# Fitting a nanobody to an acidic site on a DUF3872 protein

Burying a carboxylate costs it the water that stabilizes it, so a binder must offer something in return. The site on this target, a DUF3872 domain-containing protein from Rikenellaceae, posed that problem with glutamate-rich loops lying beside strands of uncharged, partly aliphatic residues.

Target sequence: MCAGLLAAACSDGIEVRQEYSFKISTWPLPAEVAPGEEVEIRFTLEREGDYAGAEYGFSWVQTDGKGTLRDSRGMYYTDREEYELRVVPDLDVSDPLAWRFTLWYRPTGSDDPSLRFIVTDNFGQQQEAECSFRLVESDDTV

Starting nanobody: EVQLVESGGGVVQPGGSLRLSCVASRITSRKTMMAWYRQTPGNQRDWLATITSSGRIFYADSVKGRFTVSRDNAKNTVYLQMNSLRPEDTALYYCRDVLFDYWGQGTLVTVSS

The predicted pose of the binder on its target:
């Protein structure tokens, strides 16, 4: 783990991988959702430091099920495509160590969805959060 | 299932230039963050530069001003233009799709008089 040393030949000290550590998580989510019903997913990107040079990409992967993911202005995010996190209109950076944003997922198929949310940075790090939902019809619950 | 192939490496004198190419083996409409790294024997890979999905570019300070990244989406190719090369730039150079963690096999650059 020499990334923690920050020194490449030291003539320069620009090996900054350790200074850009981060984690991505979702806020608590329901375990069950009705087919076709939107789920609000709130994210927190926890940063170990406020590094002005760090930029983040966001993508999502539907490992099971089908659905759509949109932001607060109605822009849809294609699965497996990467977007700069800064394009998310409600990205809240007021806490420099805990950035927050919200996306809305709507299941459109019949299989229970499983999702991975992936954040990358311009230094090649990546972190992810996962969630799953059980699709429950009203008739199935009665 | 995407393979990346680097090319353009070779032997060059100090002060010279080389242009590396990184070609994805499968055509895709999606754009991901692509990065260049280099590695010398016995060391971990050093990050050099990144081009984001929107085309913003970031450089390590050790190469800033000497190296330039560009992307041609129609050809699924990312380039690394290396100018003012120095002996310490001698390394195996890799490109990487950061989102999917795909790596090429590398292309060797040797800077020697």
């Amino acid at each position: 783990m020499c990334a923690g040393l920050l020194a490449a030949a030291c003539s320069d000290g620009i090996e900054v991988r350790q200074e850009y550590s981060f984690k991505i998580s979702t806020w608590p989510l329901p375990a069950e959702v009705a087919p076709g019903e939107e789920v609000e997913i709130r994210f927190t990107l926890e940063r170990e430091g406020d590094y002005a040079g760090a930029e983040y990409g966001f993508s999502w992967v539907q490992t099971d099920g089908k659905g759509t993911l949109r932001d607060s202005r109605g822009m849809y995010y294609t699965d497996r495509e990467e977007y700069e996190l800064r394009v998310v209109p409600d990205l809240d950076v007021s806490d420099p160590l805990a950035w927050r944003f919200t996306l809305w997922y709507r299941p459109t198929g019949s299989d229970d969805p499983s999702l991975r949310f992936i954040v990358t940075d311009n230094f090649g790090q990546q972190q992810e959060a996962e969630c799953s939902f059980r699709l429950v019809e009203s008739d199935d619950t009665v | 299932e995407v393979q990346l192939v680097e090319s353009g490496g070779g032997v060059v004198q100090p002060g010279g230039s080389l242009r590396l190419s990184c070609v994805a083996s499968r055509i895709t409409s999606r754009k991901t963050m692509m990065a260049w790294y280099r590695q010398t024997p016995g060391n971990q890979r050093d990050w050099l530069a990144t081009i984001t999905s929107s085309g913003r570019i970031f450089y390590a300070d050790s190469v800033k001003g000497r190296f330039t990244v560009s992307r041609d989406n129609a050809k699924n190719t990312v380039y690394l233009q290396m100018n003012s090369l120095r002996p310490e730039d001698t390394a195996l150079y890799y490109c990487r799709d950061v989102l999917f963690d795909y790596w090429g096999q590398g292309t060797l650059v040797t800077v020697s008089s």

All structures and outcomes here were computed, and none was confirmed by experiment. Numbering is sequential along each chain and follows no antibody scheme. Every substitution was in the nanobody, and each mutant was made from the running best and compared with it.

## 1. Met33Arg/Arg56Ser/Leu99Val

Met33Arg/Arg56Ser/Leu99Val was predicted to improve binding and became the running best. In CDR1, Met33 had rested against target Asp121 and Asn122. Arg33 instead formed a salt bridge with target Glu82 and hydrogen bonds to Thr120 and the Asp121 backbone, plausibly a better match for such polar surroundings.

In CDR2, Ser56 gave up a salt bridge with target Glu55 but removed a positive charge near target Arg86. In CDR3, Val99 kept contact with target Ile118, traded Ser59 for Glu82, and took over the backbone hydrogen bond from binder Val98 to target Gln126. The three contributions could not be separated.

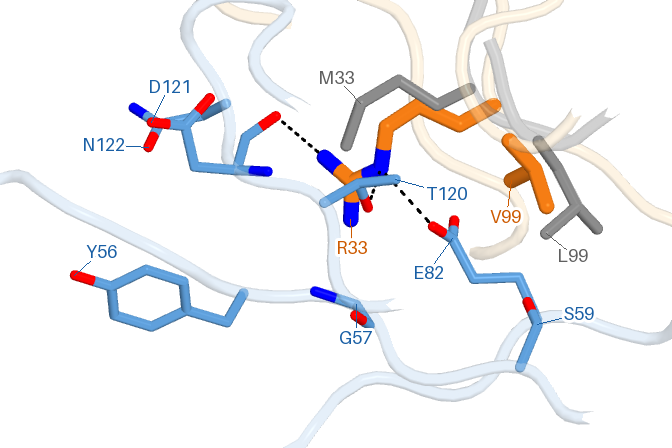
Met33Arg and Leu99Val near target Ser59, Glu82, Thr120 and Asp121, with old side chains gray, new ones orange and target residues blue. Dashes in these pictures mark polar contacts in a single prediction; the discussion ignores those that don't recur across predictions.

## 2. Arg33Asn/Thr50Ser/Phe58Arg

Predicted binding was far weaker for Arg33Asn/Thr50Ser/Phe58Arg. No reliable pose emerged, leaving only the old contacts as clues. Short, neutral asparagine could not reproduce the salt bridge to target Glu82, and position 58 lost the ring that had lain against target Glu55 and Asn122.

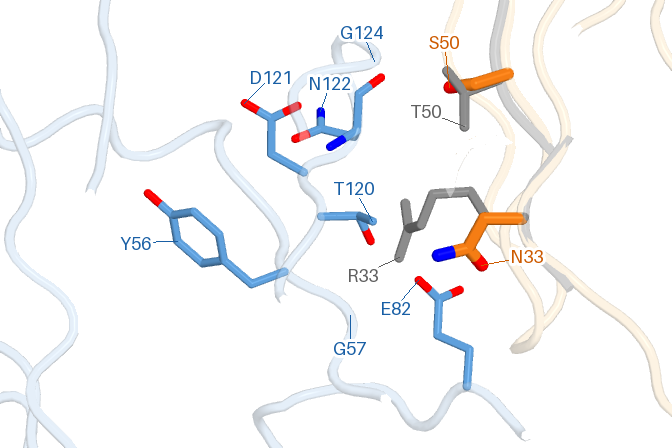
Arg33Asn and Thr50Ser laid onto the earlier pose, near target Glu82, Thr120 and Asn122.

## 3. Arg96Lys/Phe100Leu

Arg96Lys/Phe100Leu greatly underperformed in silico, and its placement was uncertain. In CDR3, Arg96 had hydrogen-bonded to the backbone of target Gly124, while Phe100 had covered target Val61, Arg80 and Ile118. Although charge and hydrophobic character were preserved, the smaller side chains may have lacked the necessary reach or shape.

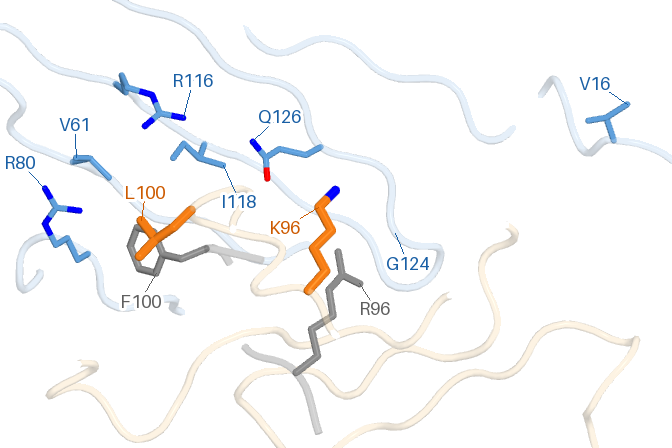
Phe100Leu and Arg96Lys with target Val61, Arg80, Ile118 and Gly124.

## 4. Arg30Gly/Ser53Thr

Predicted affinity was much higher with Arg30Gly/Ser53Thr, and both substitutions were carried forward. Arg30 had leaned on target Arg80 and Glu81, whereas Gly30 made no lasting contact. Neighboring Lys31 gained a salt bridge with target Glu81, and Arg33 gained a hydrogen bond to the backbone of target Glu55.

Thr53 only grazed target Glu82 and Glu84, where serine had bonded to the Glu82 backbone. Removing a positive charge beside target Arg80, or making CDR1 more flexible, may have let the loop settle, though neither substitution was tested alone.

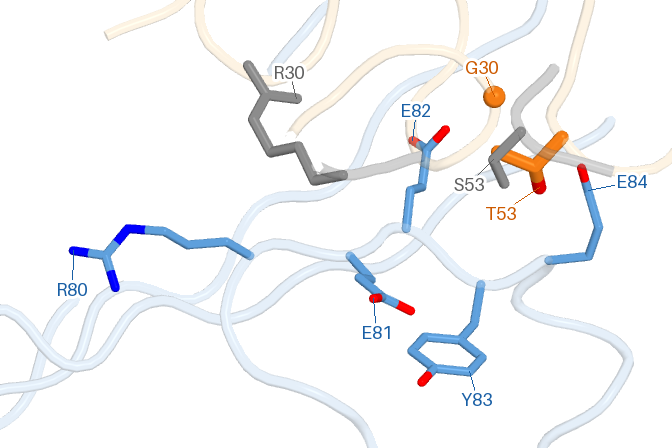
Ser53Thr and Arg30Gly beside target Arg80, Glu81, Glu82 and Glu84.

## 5. Ile57Thr/Val99Leu

Ile57Thr/Val99Leu was computed to be strongly unfavorable and gave no dependable pose. Ile57 had made no persistent target contact, while Val99 had fitted against target Glu82 and Ile118. Leucine may have crowded that spot, but the starting design had accommodated it, so the contacts did not fully explain the loss.

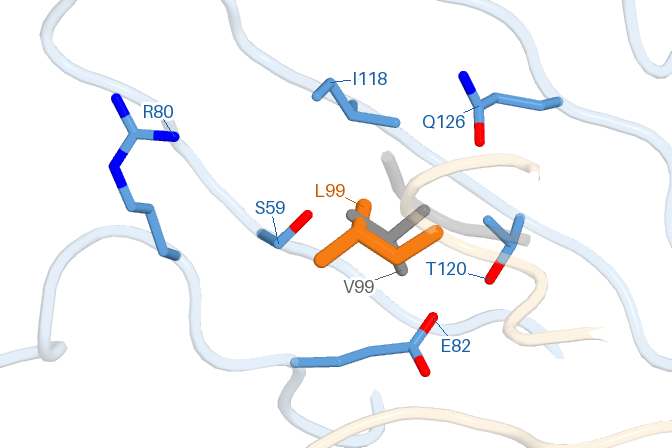
Val99Leu among target Ser59, Glu82, Ile118 and Gln126.

## 6. Arg33Met/Ser56Arg/Val99Leu

Arg33Met/Ser56Arg/Val99Leu restored three starting residues, and predicted affinity was much lower. Met33 touched target Tyr56, Glu82 and Asp121 but lacked the salt bridges that arginine had by then formed with Glu82 and Glu84. Arg56 regained its pairing with target Glu55, along with its proximity to Arg86. Leu99 added contact with target Ser59, while Phe100 lost target Val61. The earlier trio thus still mattered as a group.

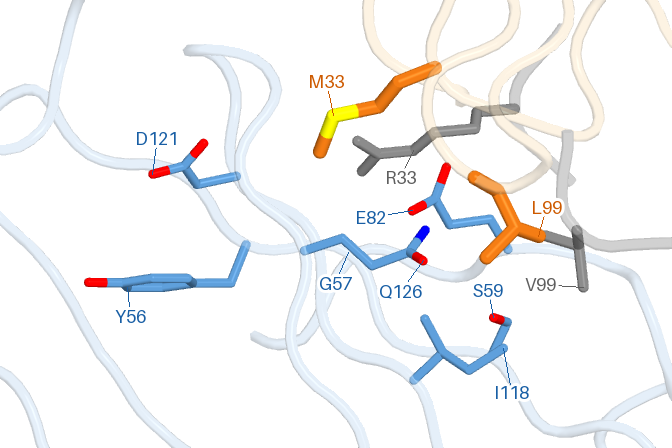
Arg33Met and Val99Leu with target Tyr56, Ser59, Glu82 and Asp121.

## 7. Thr32Asp/Phe58Arg/Arg96Asn

Thr32Asp/Phe58Arg/Arg96Asn was predicted to impair binding severely, and the mutant could not be placed with confidence. Asp32 may have been repelled by target Glu82, which threonine had brushed. The ring against target Asn122 was also gone, and Asn96 was probably too short to reach target Gly124.

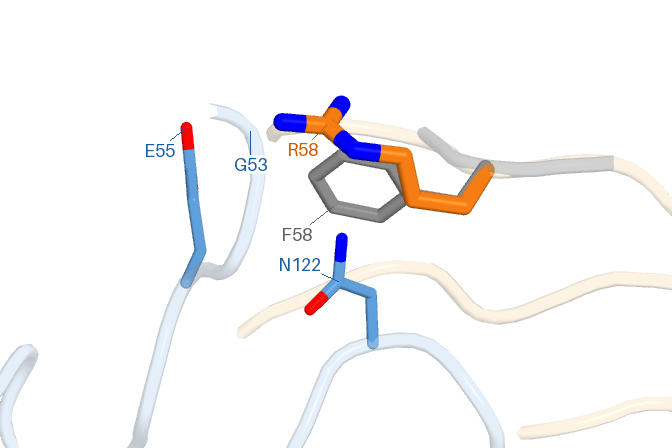
Phe58Arg overlaid on the earlier pose, beside target Glu55 and Asn122.

## 8. Arg33Met/Phe58Tyr/Val99Leu

With Arg33Met/Phe58Tyr/Val99Leu, predicted binding was far weaker and the pose was unresolved. Losing the salt bridges from Arg33 to target Glu82 and Glu84 was a likely cause. The added hydroxyl at 58 and larger side chain at 99 could not be judged separately.

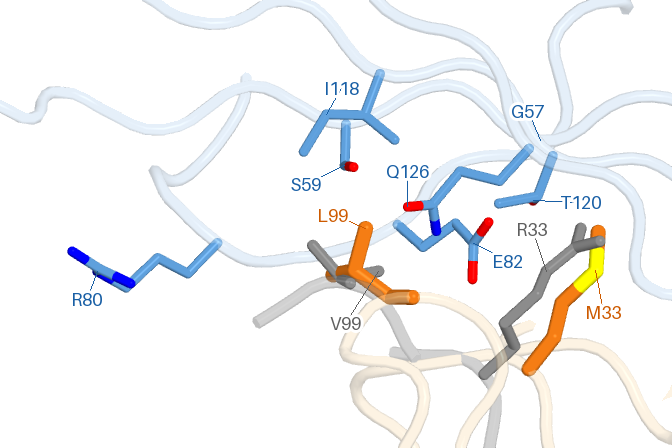
Arg33Met and Val99Leu near target Glu82, Ile118 and Thr120.

## 9. Thr32Val/Phe58His/Val99Leu

Thr32Val/Phe58His/Val99Leu underperformed in silico by a wide margin. It removed a hydroxyl near target Arg80 and Glu82, put a more polar ring at the position facing Glu55, and enlarged the residue facing Ile118. Without a trustworthy pose, the cause remained open.

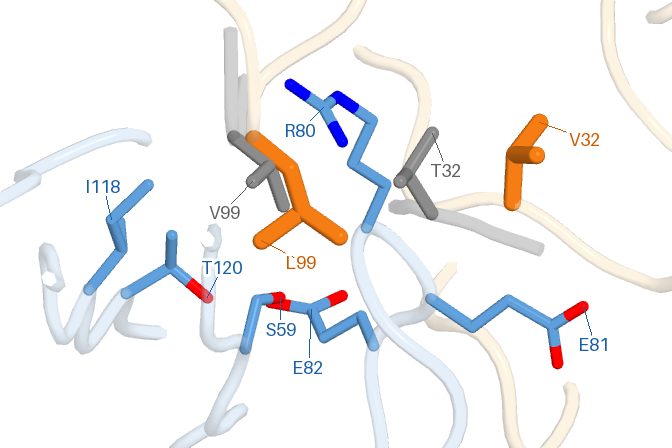
Val99Leu and Thr32Val mapped onto the earlier pose, with target Arg80, Glu82 and Ile118.

## 10. Arg33Met/Thr52Ile/Phe58His

Predicted affinity was far lower for Arg33Met/Thr52Ile/Phe58His, and the nanobody shifted on the target. Met33 forfeited both salt bridges, and Ile52 exchanged threonine's hydrogen bond to target Glu84 for packing against Glu55 and Asn122. His58 formed hydrogen bonds with target Glu55 and Asn122, but these apparently could not offset the polar contacts lost elsewhere.

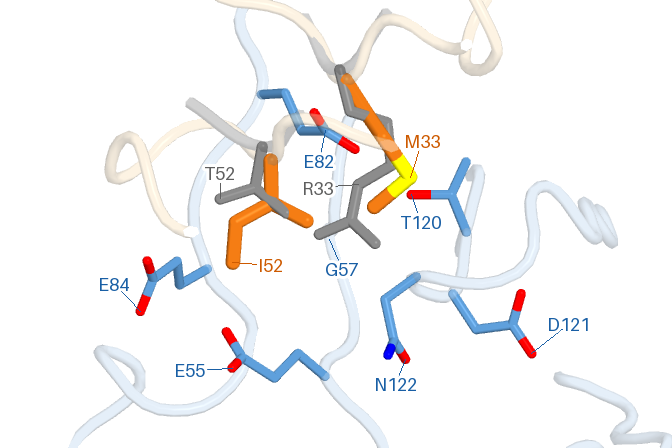
Arg33Met and Thr52Ile with target Glu55, Glu82, Glu84 and Asn122.

## 11. Phe58Trp/Arg96Tyr/Val98Asp

Phe58Trp/Arg96Tyr/Val98Asp was computed to be highly unfavorable, with no convincing pose. Val98 had sat against target Thr120 and Gly124, where aspartate would probably bury an unpaired charge. Bulky rings at 58 and 96 may also have disrupted contacts with target Asn122 and Gly124.

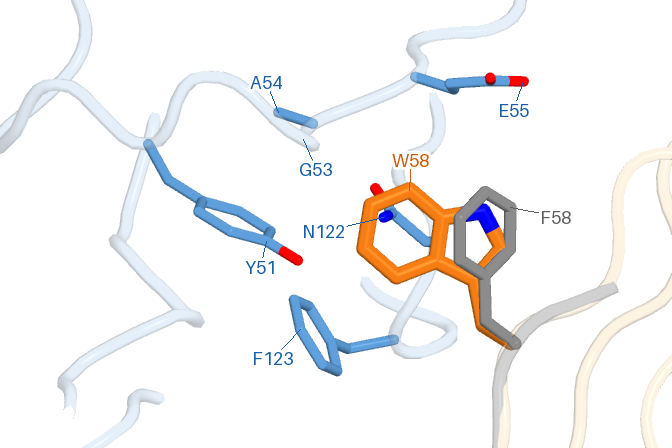
Phe58Trp superimposed on the earlier pose, near target Glu55, Asn122 and Phe123.

## 12. Thr28Asp/Phe58His/Val98Ile

Thr28Asp/Phe58His/Val98Ile outperformed the running best in silico and replaced it. His58 kept phenylalanine's packing against target Glu55 and Asn122 while adding hydrogen bonds to both, suggesting that a polar ring suited this patch. Ile98 met target Thr120 and Gly124 as valine had, with a slightly larger side chain. Position 28 made no stable contact before or after.

There were costs too: Arg33 lost its backbone's hydrogen bond to target Glu82 and its bond to the Asp121 backbone, and Ser54 lost one to target Glu84. The net gain could not be assigned to one substitution.

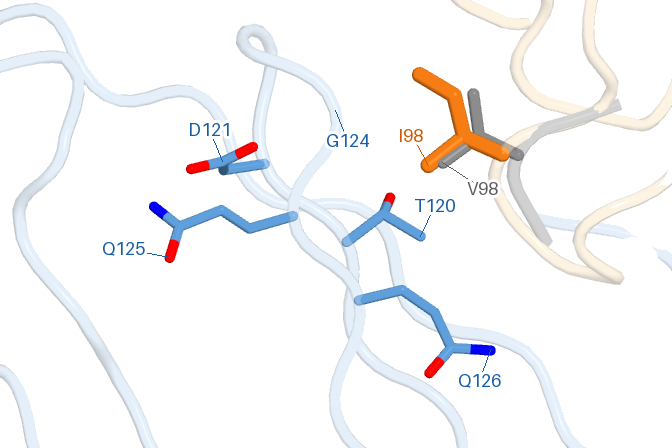
Val98Ile beside target Thr120, Gly124 and Gln126.

## 13. Thr50Asn/Thr52Ser/Val99Ser

Thr50Asn/Thr52Ser/Val99Ser was predicted to impair binding sharply and yielded no reliable complex. Thr50 had hydrogen-bonded to the backbone of target Asn122, and Thr52 to target Glu84. Their replacements stayed polar but changed shape, while Ser99 probably sacrificed valine's packing against target Glu82, Ile118 and Thr120.

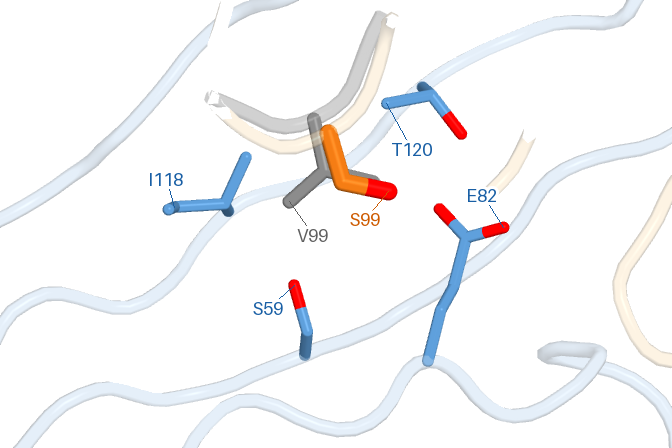
Val99Ser laid onto the earlier pose, among target Glu82, Ile118 and Thr120.

## 14. Arg33Phe/Ser54Thr/Ile98Asp

Predicted binding was much weaker for Arg33Phe/Ser54Thr/Ile98Asp, whose orientation remained uncertain. Phenylalanine offered no countercharge to target Glu82 and Glu84, and aspartate replaced the hydrocarbon facing target Thr120 and Gly124. Both plausibly suited an acidic site poorly, obscuring any effect of Thr54.

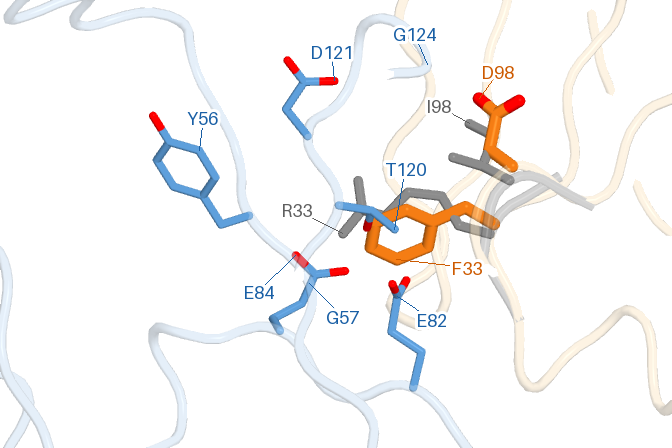
Arg33Phe and Ile98Asp overlaid on the earlier pose, with target Glu82, Glu84, Thr120 and Gly124.

## 15. Lys31Asn/Arg33Lys

Lys31Asn/Arg33Lys had much lower predicted affinity. Asn31 kept the backbone pairing with target Glu82 but lost the salt bridge to Glu81. Lys33 hydrogen-bonded to target Thr120 and the Asp121 backbone, yet bridged neither Glu82 nor Glu84. Arginine's broad guanidinium group could presumably span partners that a single amine could not. In CDR2, Thr52 and Ser56 also lost hydrogen bonds to the target, while Ser54 gained one.

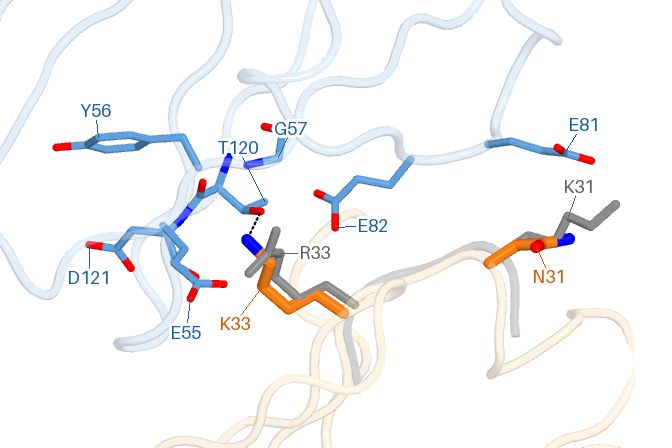
Arg33Lys and Lys31Asn near target Glu81, Glu82, Thr120 and Asp121.

## 16. Lys31Ala/Arg33Leu/Ser56Arg

Lys31Ala/Arg33Leu/Ser56Arg was computed to be very unfavorable and lacked a well-defined pose. CDR1 no longer carried the charges that had paired with target Glu81, Glu82 and Glu84. Arginine at 56, replacing a serine hydrogen-bonded to target Glu55, may also have revived the repulsion from target Arg86.

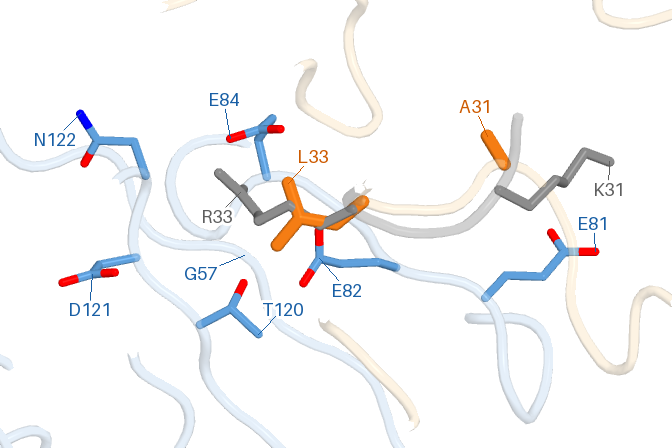
Arg33Leu and Lys31Ala mapped onto the earlier pose, beside target Glu81, Glu82 and Glu84.

## 17. Thr50Asn/Ser54Ala/Val99Leu

Thr50Asn/Ser54Ala/Val99Leu heavily underperformed in silico and could not be positioned reliably. It altered the residues facing target Asn122, Glu84 and Ile118, respectively. Every mutant that restored Leu99 did poorly, hinting at a preference for valine, although other substitutions always came with it.

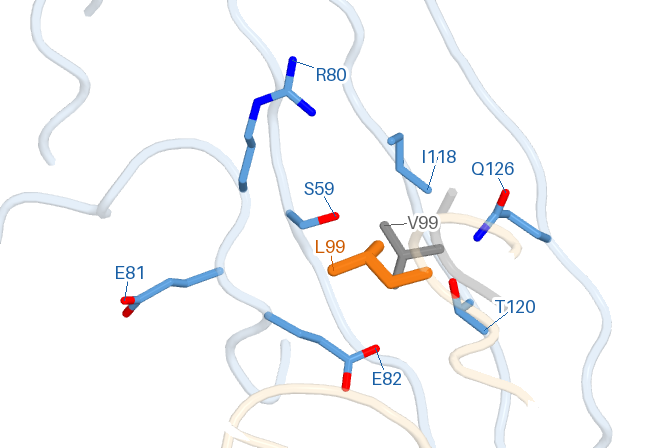
Val99Leu with target Ser59, Glu82, Ile118 and Thr120.

## The resulting design and what the target wanted

The overall best was mutant 12, carrying Thr28Asp/Arg30Gly/Met33Arg/Ser53Thr/Arg56Ser/Phe58His/Val98Ile/Leu99Val. Its predicted binding was far stronger than that of the starting nanobody, and its interface was modelled with confidence.

Final sequence: EVQLVESGGGVVQPGGSLRLSCVASRIDSGKTRMAWYRQTPGNQRDWLATITTSGSIHYADSVKGRFTVSRDNAKNTVYLQMNSLRPEDTALYYCRDIVFDYWGQGTLVTVSS

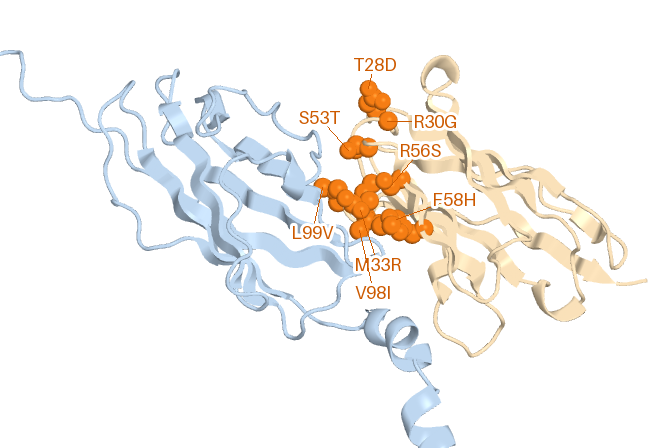
The whole final complex, with the target pale blue, the binder pale orange and side chains that differ from the start as orange spheres.

The predictions favored precisely placed positive charge in CDR1: lysine at 31 for target Glu81, and arginine at 33 for target Glu82, Glu84 and Thr120. In CDR2, they favored small hydroxyl-bearing residues at 50, 52, 53, 54 and 56, plus histidine at 58, facing target Glu55, Glu82, Glu84 and Asn122.

Over the target's strands, the favored residues were branched, nonpolar Ile98 and Val99 and aromatic Phe100, with Arg96 bonding to the backbone of target Gly124. Framework Trp47 rested against target Phe123.

Because substitutions always came in groups, these preferences were inferences. The predictions argued against replacing Arg33, even with lysine, against arginine at 30, 56 or 58, and against aspartate at 98 or leucine or serine at 99.